# Fitting a helical minibinder to a PAC domain-containing protein

A phenylalanine sits on a beta strand of this target, a PAC domain-containing protein from a hydrothermal vent metagenome, amid a patch of aromatic and aliphatic side chains. A 67-residue minibinder started out with its second and third helices laid across that patch. All structures and binding effects described here were computed, and however believable, none was measured.

Target sequence: MLQGGGEAVISRRLSMAGGKNFGAAAFRESAITIIDPEGVIVDSRGPLEEFFALGEGELAEKNWFELFVTEQEVAGLKADIEGLKANSAFSFISDYKATNKVFQWYGFVFMDADGKRRIAFTIEDVSDCKELGRQLEKYMVELERMTRAQSSRELRMDEMRRKIGELEKSLVHCKGMGRA

Starting binder: MSSLKEWEEYEKKAKGPLYIAIKVIRALLEELEATEDEEAKEKIEKYLEILEKEARPMMKEAEEAER

Predicted starting complex, target first:
């Protein structure tokens, strides 16, 4: 493994049920959030406030875990991140049911110029990629069922192979899914 | 040091932790280009200097693995 190089990958699914109200804005642009080890936001750039229906400056000095992670998952995620070495990269998926959006967070642990530990985050809307992945799996299961039954439905199987190919091409844009 | 275009090319080949690091570096570069506040630019440049330096060994390992 790359422990000597400082990289570790954490992949985790989080669910943000009902109790958090998030804006409906689509998140198409990059955003950067820098936090300290306790989760306090020390810097934030880009359109994150718009997505979460926050006013300008509402992210400053707020706690990232409190804003973006369900109460039940905070301790576990925080412990996972705290266990990472500097220069470690990690990611996880957050499901924000209030907005019906799924986001992938990308994080990097580093030491700033003053020697203070920081985590830099960016975020990517992967809602369409998750739906495409679900549809792909559905068609692959259906194709396997038809093949097992030894049916003479070659035209239908060819159509499903075509649909799988189209979805796989579309999923190339969802690099996090294709590289996991 | 490396431009946004160079990091986009690295991203196409990258997997695992390197891919994740590149996503963060690219986001910082995009914000650097979008930001007009000199104080904010200076902070972003300092972050980039650190993160690109830390990502270089990961990139070398990826290049060696392709040989």
């Amino acid at each position: 493994m790359l422990q000597g190089g400082g990289e570790a990958v954490i992949s985790r699914r989080l669910s943000m049920a009902g109790g958090k109200n998030f804006g409906a804005a689509a998140f198409r642009e990059s955003a950067i959030t820098i936090i300290d080890p306790e989760g306090v936001i020390v810097d934030s750039r880009g359109p994150l406030e718009e997505f979460f229906a926050l006013g300008e400056g509402e992210l400053a000095e707020k706690n990232w875990f409190e804003l973006f992670v369900t109460e039940q998952e905070v301790a576990g995620l925080k412990a996972d991140i705290e266990g990472l070495k500097a220069n470690s990269a990690f990611s996880f998926i957050s499901d924000y049911k209030a907005t019906n959006k799924v986001f992938q967070w990308y994080g990097f642990v580093f030491m700033d110029a003053d020697g203070k530990r920081r985590i830099a985050f960016t975020i990517e809307d992967v809602s369409d990629c998750k739906e495409l992945g679900r549809q792909l799996e559905k068609y692959m299961v259906e194709l396997e069922r038809m093949t097992r039954a030894q049916s003479s439905r070659e035209l239908r199987m060819d159509e499903m192979r075509r649909k799988i190919g189209e979805l796989e091409k579309s999923l190339v844009h969802c690099k996090g899914m294709g590289r996991a | 040091m490396s431009s946004l275009k160079e990091w986009e090319e690295y991203e196409k080949k990258a997997k695992g932790p390197l891919y994740i690091a590149i996503k963060v570096i690219r986001a910082l570069l995009e914000e650097l280009e979008a930001t007009e506040d000199e104080e904010a630019k200076e902070k972003i440049e300092k972050y980039l200097e650190i993160l690109e330096k830390e990502a270089r060994p990961m990139m070398k390992e990826a290049e060696e693995a392709e040989r």

That phenylalanine, target F108, met binder residues A21, V24, L51 and E54. Each step below mutated the reference, meaning the best design so far, and was judged against it.

## 1. Y47->V

Y47->V, in helix 3, left the ranking about the same. The tyrosine had rested against target I34, D43 and F110, with a hydrogen bond to D43. Valine kept only the hydrophobic partners, suggesting that the bond was dispensable. The starting design remained the reference.

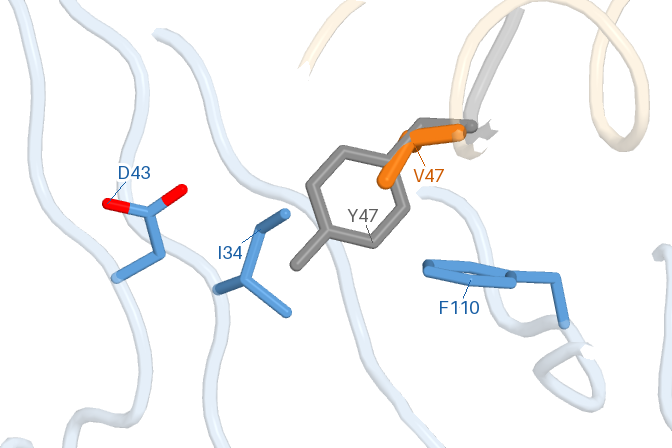
Y47->V, with the old side chain in gray, the new one in orange and target I34, D43 and F110 in blue. In every panel, a dashed line is a polar contact in that particular model; only those that persist from model to model count as bonds in the text.

## 2. E61->Q

With E61->Q, the design was predicted to bind about as tightly as before. This helix 3 glutamate had been close to another negative charge, target E7. Glutamine removed the possible repulsion but found no lasting partner, and was not kept.

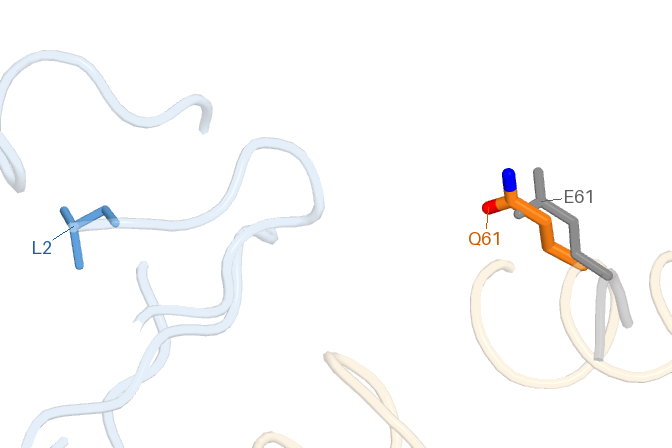
E61->Q, shown with target L2.

## 3. V24->I

V24->I, in helix 2, ranked level with the reference. Isoleucine retained valine's contacts with target Y106, F108 and A120 and also reached G107 and T122. Binder A27 lost T122, however, so the extra carbon may only have redistributed the packing. Valine stayed.

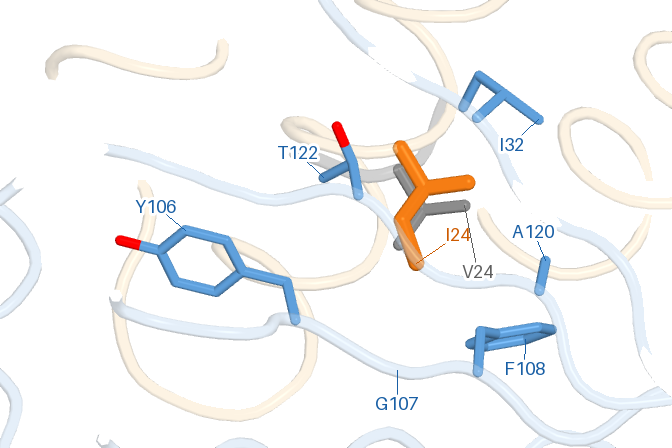
V24->I among target Y106, G107, F108, A120 and T122.

## 4. P17->Y

The P17->Y design ranked far worse and was discarded. Proline, in helix 2, had touched target E7 and V9. Tyrosine left V9, spread across target G6, E7, N87, S88, A89 and F108, and hydrogen-bonded to the N87 backbone. Those added contacts do not explain the drop, though the large ring may have been hard to accommodate.

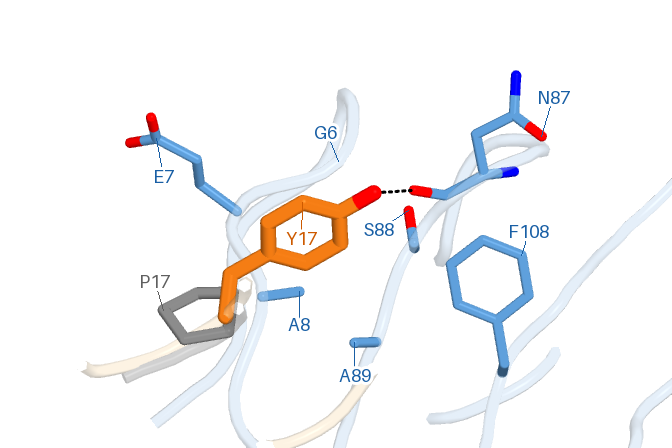
P17->Y with target G6, E7, N87, S88, A89 and F108.

## 5. E30->I

E30->I was predicted to bind more tightly, and became the reference. The helix 2 glutamate had hydrogen-bonded to target S30, whereas isoleucine only grazed target E29 and S30. Neighboring binder E31 took over hydrogen bonding to S30. Removing a negative charge near target E29, while the serine still had a partner, plausibly helped.

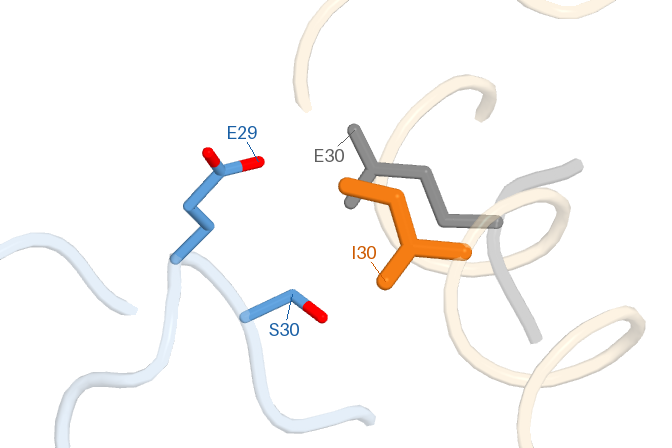
E30->I beside target E29 and S30.

## 6. P17->T

P17->T made no real difference to the ranking and was dropped. Threonine settled against target A89, which proline only brushed in this reference. Binder M58 gained target F108, but helix 2 lost contacts with target S91, Y106 and T122. Since proline proved replaceable, the setback in step 4 probably came from the tyrosine itself.

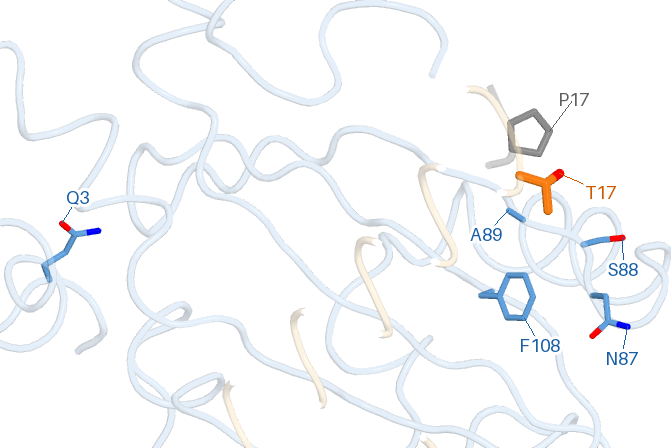
P17->T with target N87, S88, A89 and F108.

## 7. Y19->R

Predicted binding held steady after Y19->R. The helix 2 tyrosine had leaned on target Y106 and K175, while arginine made no consistent contact. The ring's packing therefore seemed to contribute little. The reference was unchanged.

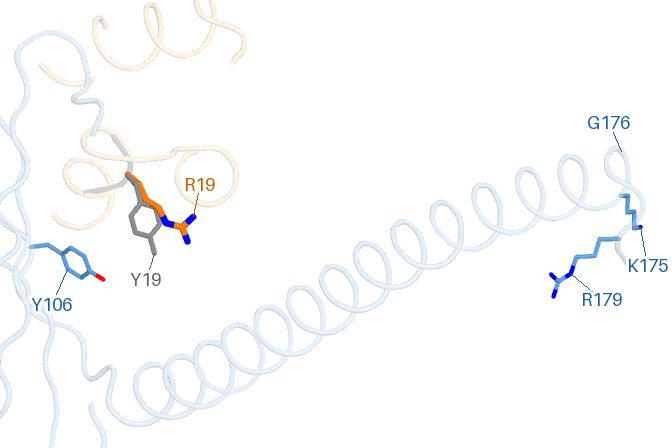
Y19->R with target Y106, K175, G176 and R179.

## 8. E31->N, Y47->W and E54->Q

Together, E31->N, Y47->W and E54->Q ranked about the same as the reference, and the set was not adopted. At binder position 31, asparagine gave up a salt bridge to target R28, stayed against R45 and hydrogen-bonded to the backbones of S30 and G46. Tryptophan reproduced tyrosine's contacts with target I34, D43 and F110. Glutamine left target F108 and traded a hydrogen bond to N87 for one to the M111 backbone. The individual effects could not be separated here.

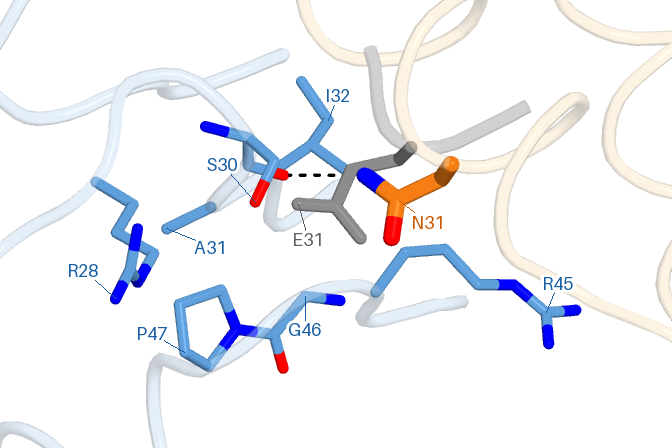
E31->N with target R28, S30, R45 and G46.

## 9. E31->N

On its own, E31->N ranked better and was carried forward. The target R28 salt bridge and G46 hydrogen bond disappeared, but asparagine bonded to the target S30 backbone and kept touching R45. Nearby, binder R26 formed a salt bridge with target E29, and binder I30 packed against that same glutamate.

The shorter, neutral side chain may have let this part of helix 2 sit more snugly. The result also suggests that the companion mutations in step 8, singly or jointly, had canceled its benefit.

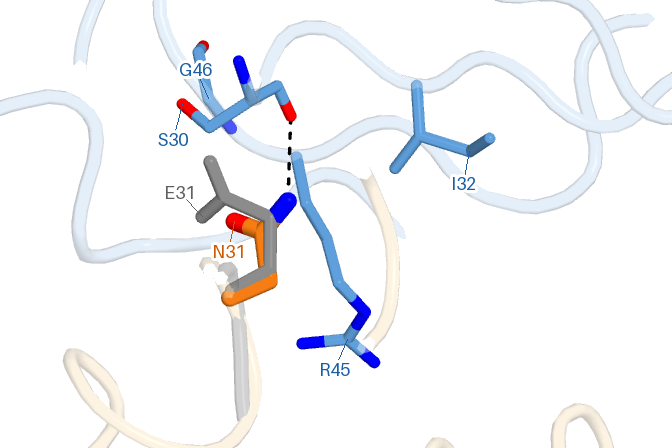
E31->N, with the old binder laid onto the new pose, beside target S30, I32, R45 and G46.

## 10. Y19->R

Repeated on the new reference, Y19->R again produced a tie. Tyrosine's contacts, now with target Y106, G176 and R179, vanished, and arginine found no stable replacement. The binder shifted, losing its salt bridge to target E29, while its A27 moved from target I32 to T122. Tyrosine was retained.

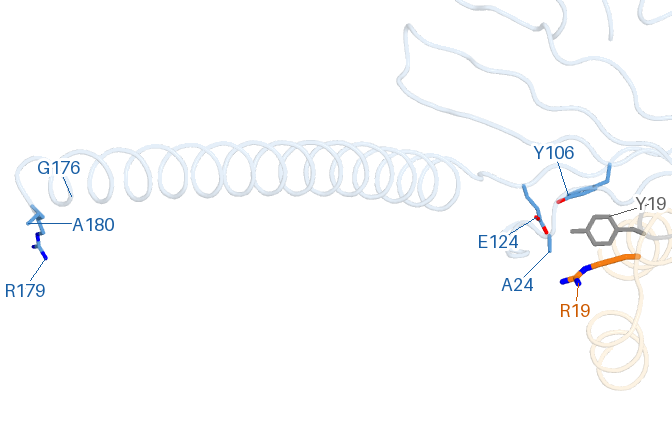
Y19->R with target Y106, E124, G176 and R179.

## 11. A21->F

A21->F was predicted to bind more weakly and was rejected. Both alanine and phenylalanine touched target F108 from helix 2, so the ring gained no new partner, while binder I50 lost target F110. A rigid aromatic group may have crowded this spot and disturbed the neighboring helix.

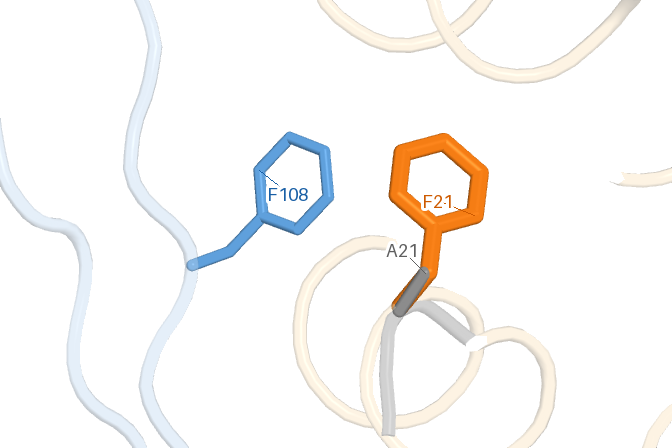
A21->F next to target F108.

## 12. A21->L, E36->D and I50->V

The combination of A21->L, E36->D and I50->V ranked better, and all three entered the reference. Leucine stayed on target F108, perhaps filling the space more comfortably than phenylalanine had. In the binder's loop, the shorter aspartate lost a salt bridge to target R13. In helix 3, valine touched target A113 instead of F110 and D112.

Elsewhere, binder V24 exchanged target Y106 for A120, binder I20 lost target S91, and binder Y47 lost its hydrogen bond to target D43. These contacts offer no clear explanation, and no single mutation can take the credit.

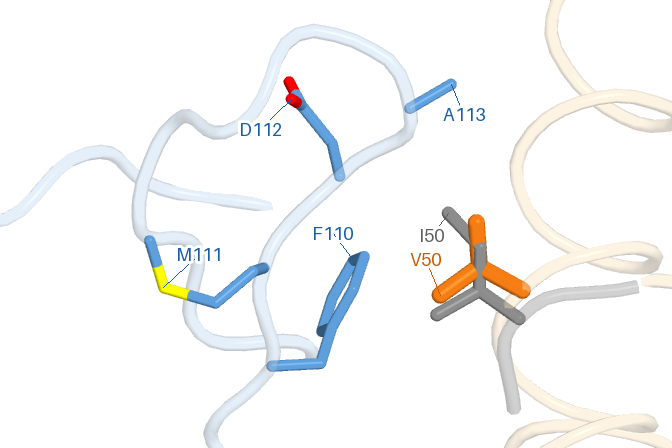
I50->V with target F110, M111, D112 and A113.

## 13. K43->R

The ranking hardly moved with K43->R, so lysine stayed. From helix 3 it had only skimmed target D43 and R45. Arginine formed a salt bridge with D43 but also brought its positive charge near R45, so attraction and repulsion may have balanced out.

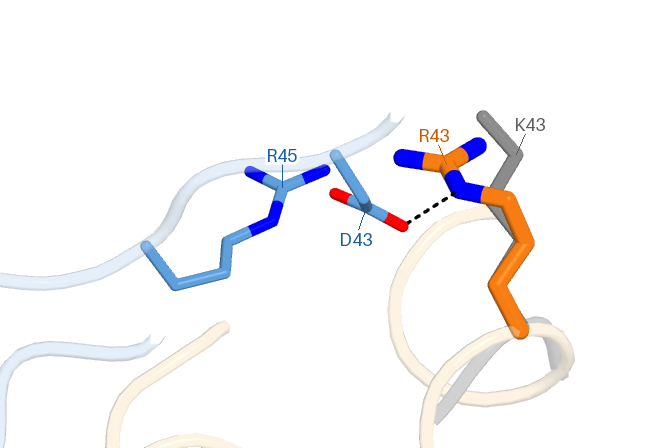
K43->R near target D43 and R45.

## 14. Y47->W

Y47->W alone ranked neither better nor worse, and was left out. Tryptophan kept target I34, D43 and F110, added V42 and restored the D43 hydrogen bond. With valine also tolerated in step 1, this position seemed fairly indifferent to the size of its hydrophobic side chain.

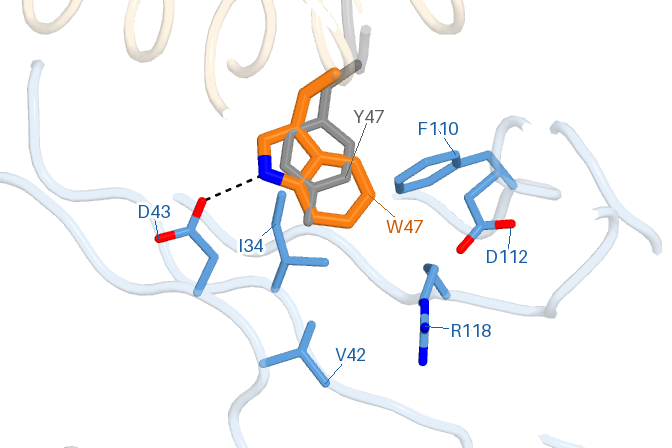
Y47->W with target I34, V42, D43 and F110.

## 15. L21->I, K23->R and L28->P

With L21->I, K23->R and L28->P, the design was predicted to bind far more weakly, and the reference stood. Contacts at these positions changed little: isoleucine still met target F108, arginine kept target Y106 and the E124 salt bridge, and proline still touched target I32. Proline is the likeliest culprit, since it lacks the backbone hydrogen needed within a helix, but it was never tested alone.

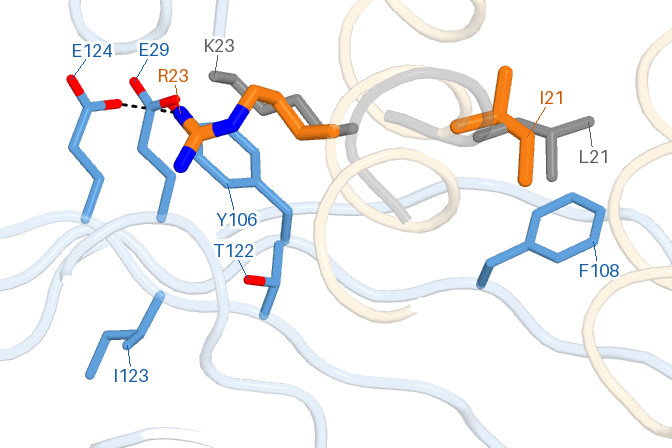
K23->R and L21->I with target Y106, F108, T122 and E124.

## The final design and what the target wants

The best design came from step 12. It carried A21->L, E30->I, E31->N, E36->D and I50->V, ranked far better than the start and had a confidently predicted interface.

Final binder: MSSLKEWEEYEKKAKGPLYILIKVIRALLINLEATDDEEAKEKIEKYLEVLEKEARPMMKEAEEAER

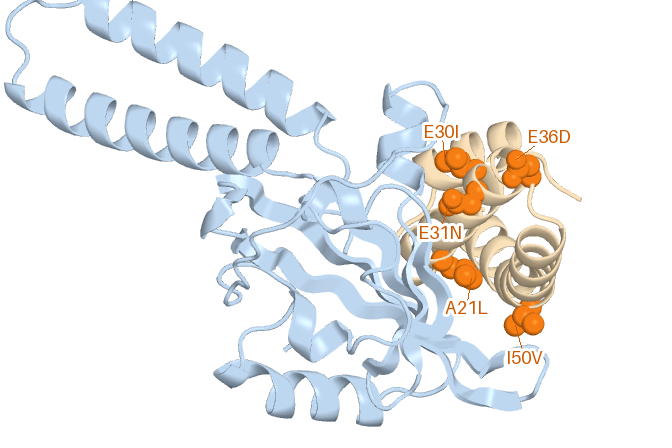
The final complex, with the target in pale blue, the binder in pale orange and side chains that differ from the start as orange spheres.

The predictions favored a largely aliphatic face against the target's strands. Binder I20, L21, V24 and L51 covered target A89, F90, Y106, F108, F110 and A120, while binder A27 and L28 met target I32. Binder position 47 accepted small or large hydrophobic side chains against target I34 and F110.

Around that core, binder K23 and R26 supplied positive charges for target E124 and E29, and binder E54 hydrogen-bonded to target N87. The clearest preference lay near target E29 and S30, where hydrophobic isoleucine at binder position 30 and short, neutral asparagine at 31 each ranked better than glutamate.

The predictions disfavored the aromatic rings tried at binder positions 17 and 21, and probably proline at 28. Extra contacts alone, even hydrogen bonds or salt bridges, were no guarantee of tighter predicted binding.